# Nanobody design against a DUF2283 domain-containing protein

Target, a DUF2283 domain-containing protein: MKLEYDKSVDAAYIYLKYPLSDGEVKRSVECKKDIIFDFDDHGKLIGVEILNAKKVLGRKVIAESQTV

Starting nanobody (the binder), numbered sequentially along its chain: QVQLVESGGGLVQPGGSLRLSCAASGSIVSEYSMGWYRQAPGKQRELVAHITISDSTNYADSVKGRFTISRDNAKNTVYLQMNSLKPEDTAVYYCNESTISVFLLLRGIRSEDDSWGQGTQVTVSS

Folding the sequences together gives this model.
């Protein structure tokens, strides 16, 4: 499990599977504003994208992420 | 069959403005994440602006405060308003329709449901 934060677009990603390859994300579901769940072709949750991450995540969570 | 047609590109002086349009057919733009990407010669394609199904927006740092993405669901069209244009904004601009969102798209990860337009050239030069 890995958490990354991209400062340039204020987005974070929680990898439940790492690394991800092209085509591995088969289905994406926006659960509520700024949170997207990514699933593989077997219906497994493989990642979560968080937009506007400064608002959605706590400051401590972002500080503990791997900044890219 | 999804088709994305970009328009509104051209030659503009530094400090000028352009509005790009992406008209979609074969899909409903309000049901997808939509984005504008650009690619300058010899460089990788990069995100410019992205808007989710719920109208959450994200911008590259280099364009924040100058560019605005929006969508008109009645016209099935996505726009990019580009203000205060700089020579470094020169690129081919592409419209994208996808089910995955900005973080993975910036890392070059693609889904099977990605659709791309043909691109429109924007040139900022005196």
């Amino acid at each position: 499990m890995k958490l990354e934060y991209d400062k340039s677009v204020d987005a974070a990603y929680i990898y439940l599977k790492y690394p991800l390859s092209d085509g591995e994300v088969k289905r994406s579901v926006e659960c509520k504003k700024d949170i997207i769940f990514d699933f593989d072709d077997h219906g497994k949750l493989i990642g979560v994208e968080i937009l506007n991450a400064k608002k959605v995540l706590g400051r401590k969570v972002i500080a503990e992420s791997q900044t890219v | 069959q999804v088709q994305l047609v970009e328009s509104g590109g051209g030659l503009v002086q530094p400090g000028g403005s352009l509005r790009l349009s992406c008209a979609a057919s074969g899909s409903i733009v309000s049901e997808y994440s939509m984005g504008w990407y650009r690619q300058a010669p010899g460089k990788q394609r990069e995100l410019v602006a992205h808007i989710t199904i719920s109208d959450s927006t994200n911008y590259a740092d280099s364009v924040k405060g100058r560019f605005t993405i929006s969508r008109d669901n009645a016209k099935n069209t996505v726009y990019l308003q580009m203000n205060s244009l700089k020579p470094e904004d020169t690129a081919v601009y592409y419209c994208n329709e996808s089910t995955i969102s900005v973080f993975l798209l910036l890392r070059g990860i693609r889904s099977e449901d990605d659709s791309w337009g043909q691109g429109t050239q924007v040139t900022v030069s005196s």

All structures and binding effects described here come from computer prediction, not from laboratory measurement.

## The CDR2 and CDR3 loops

With the starting nanobody as the template, or best design so far, what does I53→P + R107→F + I109→G do?

Prediction: The modelled interface deteriorates, and no reliable pose emerges. In the template, CDR2 residue I53 hydrogen-bonds through its backbone to target E30, while in CDR3, R107 forms a salt bridge with target D6 and I109 rests against target L20. Proline lacks a backbone NH, phenylalanine a charge and glycine a side chain, so any of them could be responsible.

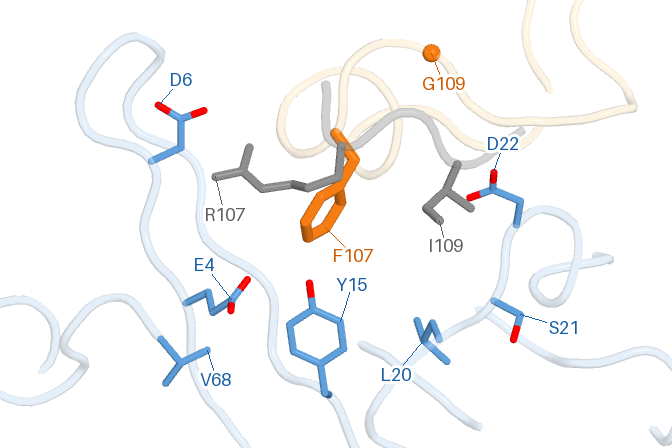
R107→F and I109→G near target D6 and L20, with old side chains gray, new ones orange and target residues blue. The close-ups each come from a single predicted structure, whose polar contacts are dashed; a bond that most other predictions lack is treated as absent in the text.

How does S54→P + S56→R in CDR2 fare?

Prediction: This variant is less likely to bind, by the model, which cannot place it with confidence. The template's S54 hydrogen-bonds to target E30, and S56 to target D34 and N52. Proline may distort the loop, or arginine may fit poorly beside target K33.

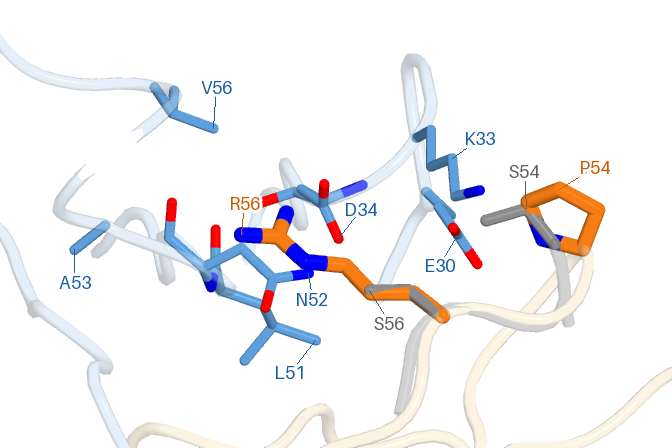
S54→P and S56→R, laid onto the earlier design's pose, near target E30, K33 and D34.

What follows from I100→E + G108→L in CDR3?

Prediction: The pair is expected to reduce affinity, and the pose is uncertain. Binder I100 lies against target V25, a nonpolar partner that offers little to a carboxylate. G108 only grazes target D22, but leucine could restrict the loop's shape.

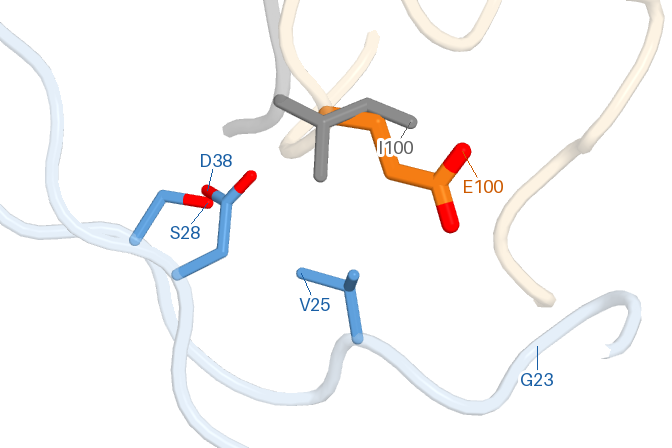
I100→E near target G23, V25, S28 and D38.

What about S101→K + G108→H, also in CDR3?

Prediction: The modelled interface deteriorates sharply, with no dependable pose. Binder S101 sits at the edge of contact with target I36, E49 and L51, where lysine may be too long despite the acid nearby. The loss of G108 is an equally plausible cause.

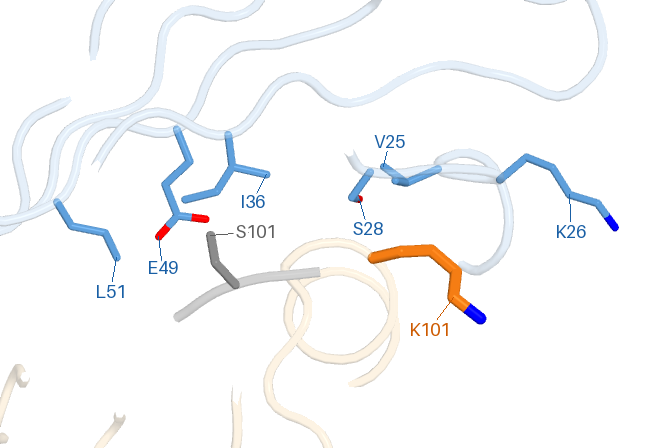
S101→K, laid onto the earlier design's pose, near target I36, E49 and L51.

How does the model respond to Y59→T + T99→N + L104→V?

Prediction: Binding becomes less likely, by the model, and placement is unresolved. Y59 in CDR2 only brushes target S8 and V9. In CDR3, T99 bonds through its backbone to target S28, and L104 nestles against target Y13 and L20. Valine may fall short of that nonpolar patch, though its effect is not isolated.

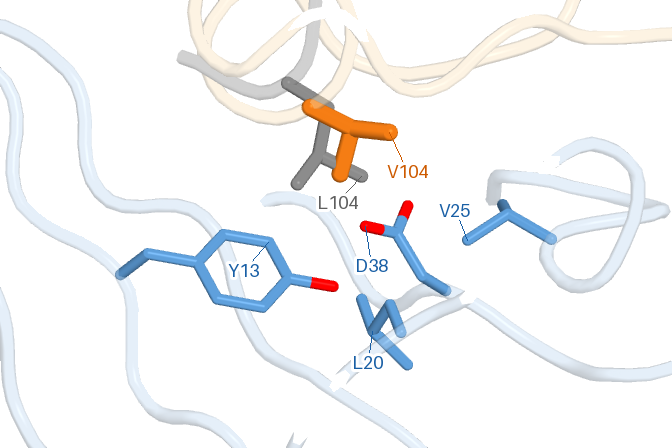
L104→V near target Y13, L20 and V25.

## CDR3 against the target's strands

What happens with F103→S alone?

Prediction: The modelled interface holds roughly steady, and the template stays. Binder F103 spreads over target E4, D6, A11, A12, Y13, Y15, E49 and V68. Serine retains only Y13 and E49, but keeps the backbone hydrogen bond to E49 and adds another bond to that residue. Binder L104 also reaches target Y15, while some other CDR3 packing is lost. These gains may offset the missing ring.

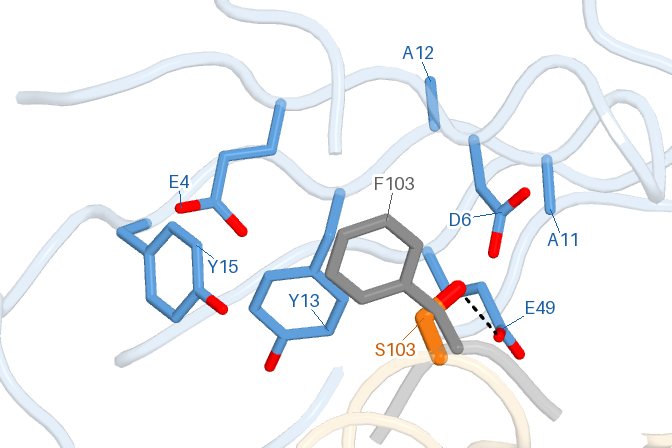
F103→S among target A11, Y13, Y15 and E49.

And F103→D at the same position?

Prediction: This swap is expected to reduce affinity greatly, and no trustworthy pose is found. Since serine is tolerated, losing the ring is unlikely to be the whole cause. Aspartate probably suffers from bringing negative charge close to target E4, D6 and E49.

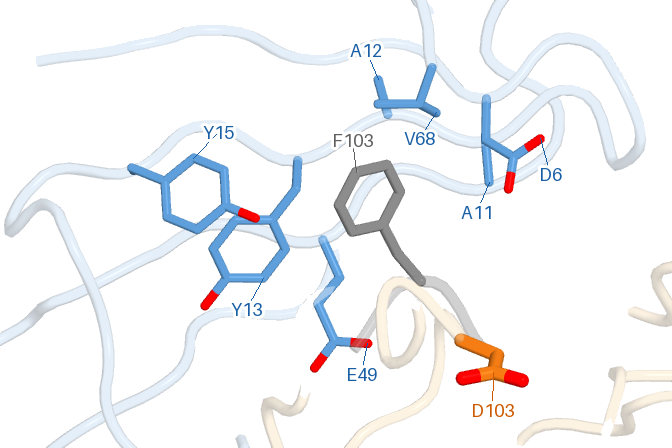
F103→D near target D6, Y13 and E49.

What does V102→L + R110→K do in CDR3?

Prediction: The modelled interface improves, and this variant becomes the template. Binder L102 keeps valine's backbone hydrogen bond to target E49 and now reaches target L51. K110 preserves arginine's backbone bonds to target D22 and G23 and adds packing against D22. Elsewhere, binder L104 gains target Y15, while binder I100 and E112 lose packing on target V25 and K26. A closer fit may explain the gain, but neither swap can take sole credit.

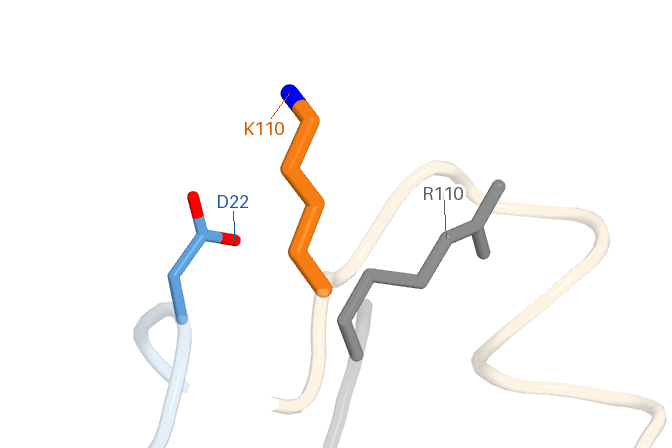
R110→K beside target D22.

How does D55→E + N58→L + F103→P, spanning both loops, compare?

Prediction: It is far less likely to bind, by the model, and its position cannot be established. The template's D55 hardly meets target K33, and N58 hydrogen-bonds to the backbone of target V9. Proline at 103 could disrupt the backbone bond to target E49 that both phenylalanine and serine make, although the CDR2 swaps may contribute.

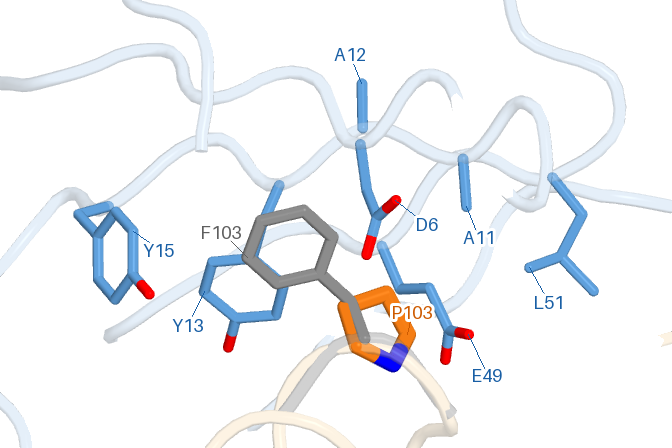
F103→P near target Y13, Y15 and E49.

## CDR3 beside the target's loops

What comes of L106→I + I109→R?

Prediction: Expected affinity is essentially unchanged, so the template is kept. Binder L106 sits against target V9, which isoleucine only skims. R109 trades isoleucine's packing on target L20 for a hydrogen bond to the L20 backbone and a salt bridge with target D22. The polar gains may balance the nonpolar losses.

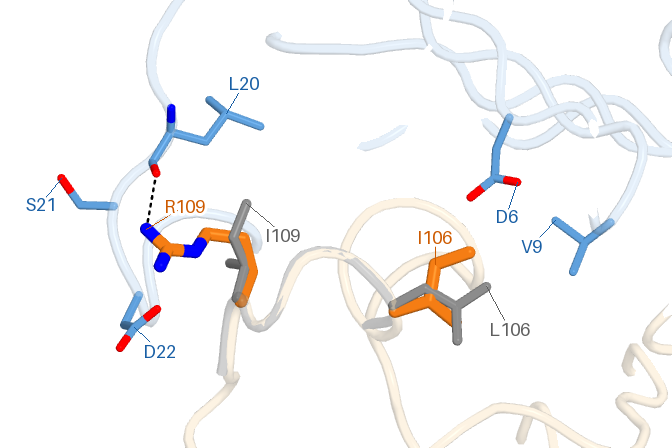
L106→I and I109→R near target V9, L20 and D22.

What is the effect of G108→A?

Prediction: The modelled interface deteriorates severely, leaving no credible pose. Binder G108 scarcely reaches target D22, so contacts do not explain this. Glycine can adopt backbone angles that other residues resist, and the loop may need them. That would also fit the variants carrying leucine or histidine here.

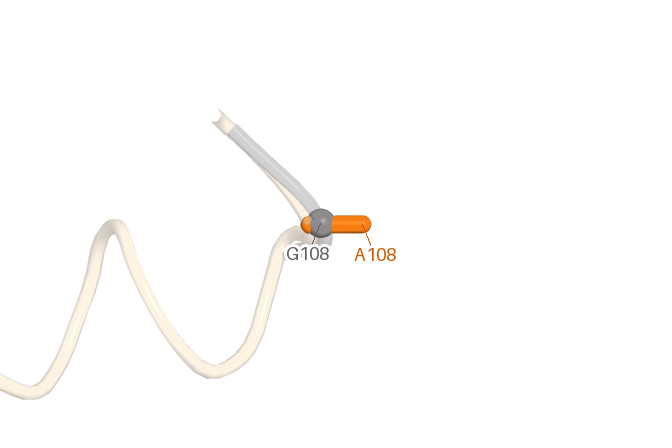
G108→A, with no target residue close enough to be drawn.

## The target's E30–K33 stretch and the neighbouring CDR3 contacts

What does I53→V + S54→R + D55→G do in CDR2?

Prediction: Together the swaps are expected to enhance affinity, and all three pass into the template. Binder V53 makes a backbone hydrogen bond to target E30, which I53 only grazes in the preceding template. Serine at 54 bonds to E30 alone, whereas R54 also bonds to the target's C31 backbone and lies along E30, K32 and K33. G55, like the aspartate, has little contact. Arginine's reach is a plausible benefit, but it is not tested alone.

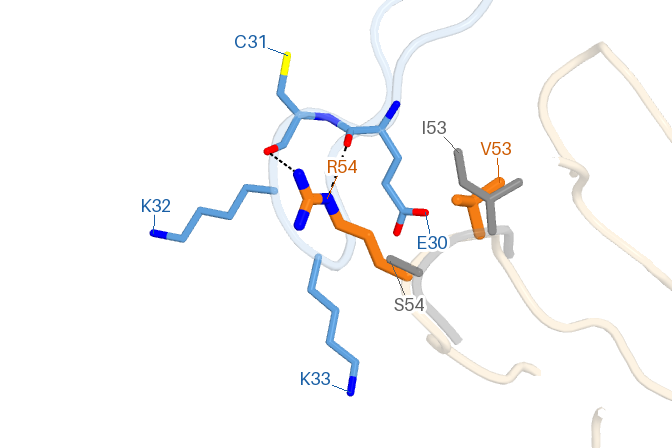
I53→V and S54→R beside target E30, C31, K32 and K33.

How does T52→Y + S101→W + R107→K fare?

Prediction: Binding is much less likely, by the model, and no pose is convincing. Binder T52 hydrogen-bonds to target E30, S101 sits against target E49, and R107 pairs with target D6 while touching V68. Large rings may crowd the sites of the small hydroxyl residues, and lysine may not reproduce arginine's geometry.

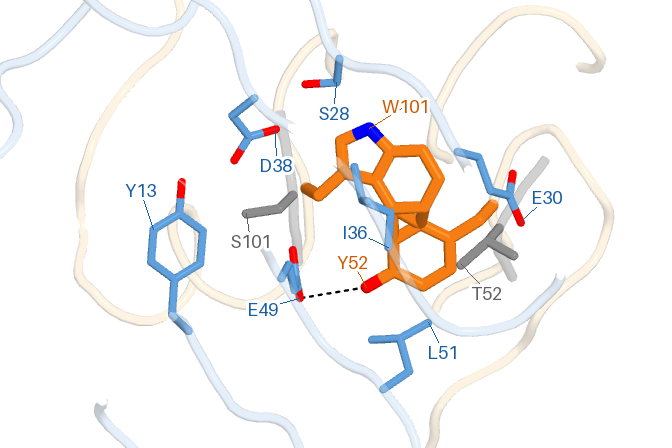
T52→Y and S101→W near target E30, I36, E49 and L51.

What happens with I100→Y in CDR3?

Prediction: The modelled interface deteriorates. Tyrosine keeps isoleucine's contact with target V25 and adds hydrogen bonds to the backbone of target G23, E24 and V25. Despite further small gains nearby, binder R54 loses its bond to target C31, and binder F103 loses target Y5 and Y15. The larger ring may shift the binder, so that local gains cost fit elsewhere.

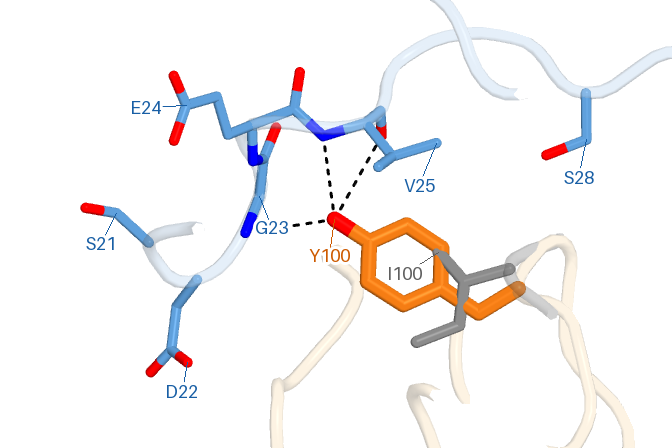
I100→Y near target G23, E24 and V25.

What about L102→I + F103→A + I109→S in CDR3?

Prediction: A large reduction in affinity is expected, with the pose left in doubt. Binder L102 and F103 both bond through their backbones to target E49, while I109 is only loosely near target L20 in this template. Alanine offers neither phenylalanine's broad surface nor serine's hydroxyl, which may matter, but the other swaps cannot be excluded.

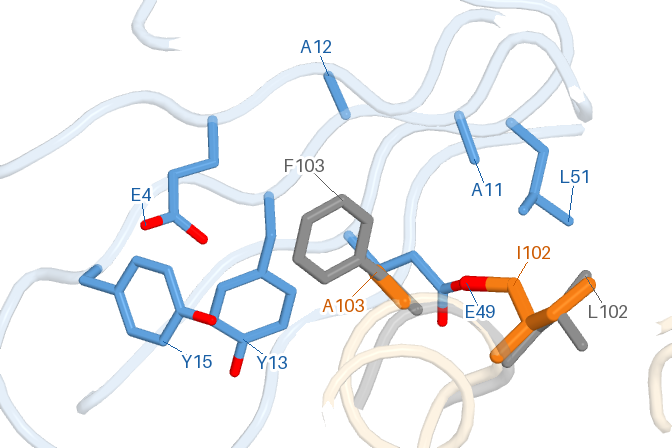
L102→I and F103→A near target Y13, E49 and L51.

## CDR2 near target V9 and L51

What does N58→V do?

Prediction: The modelled interface improves greatly, and the swap joins the template. Binder N58 hydrogen-bonds to the backbone of target V9, whereas valine fits against both V9 and L51. A compact nonpolar side chain appears to suit this hydrophobic patch better than an amide. The earlier leucine here came with F103→P and D55→E, so it says little about this position.

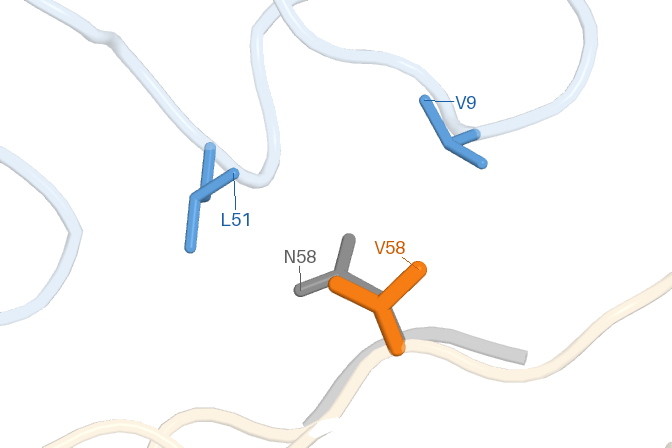
N58→V beside target V9 and L51.

How does S56→T + I109→V compare?

Prediction: The variant is less likely to bind, by the model, and the template stands. Binder T56 keeps serine's hydrogen bond to target D34 and gains L51, but both it and binder R54 lose packing against target K33. In CDR3, the shorter V109 largely gives up isoleucine's contact with target L20. Either loss could account for the decline.

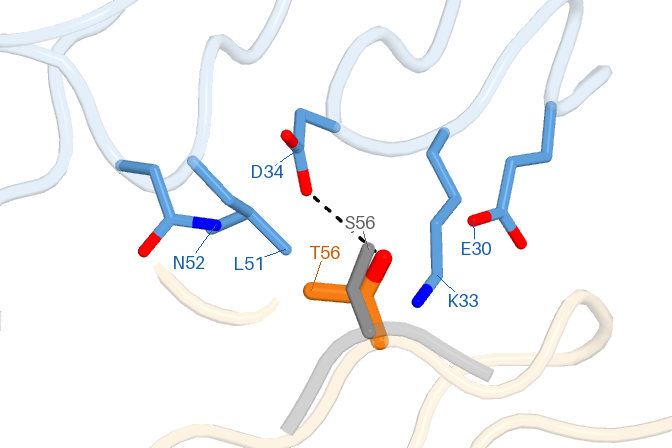
S56→T near target K33, D34 and L51.

## What this target wants from a binder

The best design carries I53→V + S54→R + D55→G + N58→V + V102→L + R110→K. Its interface is modelled with confidence, and it is far more likely to bind than the starting nanobody, by the model.

Final sequence: QVQLVESGGGLVQPGGSLRLSCAASGSIVSEYSMGWYRQAPGKQRELVAHITVRGSTVYADSVKGRFTISRDNAKNTVYLQMNSLKPEDTAVYYCNESTISLFLLLRGIKSEDDSWGQGTQVTVSS

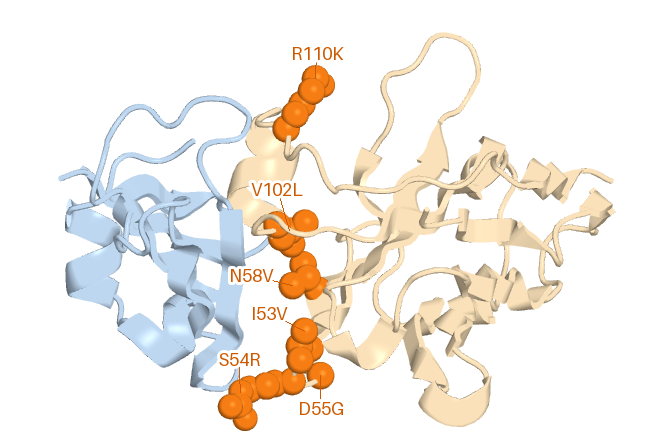
The final complex, with the target pale blue, the binder pale orange and side chains that differ from the start as orange spheres.

In CDR2, the predictions favor valine at 58 against target V9 and L51, the clearest gain from a single swap. They also favor V53, R54 and G55 as a set beside target E30–K33, with the small hydroxyl residues T52 and S56 bonding to target E30 and D34.

In CDR3, they favor keeping the backbone bonds from 102 and 103 to target E49, from 99 to target S28, and from 110 to target D22 and G23, with L102 and K110 supported as a pair. Phenylalanine at 103 covers the target's strands, although serine does about as well. Aliphatic I100, L104, L106 and I109 meet target V25, Y13, V9 and L20 respectively, and R107 supplies a positive charge for target D6. Glycine is favored at 108.

The predictions argue most directly against aspartate at 103, alanine at 108 and tyrosine at 100. Prolines at backbone-bonding positions and bulky residues at 52 or 101 also look risky, though they appear only alongside other swaps.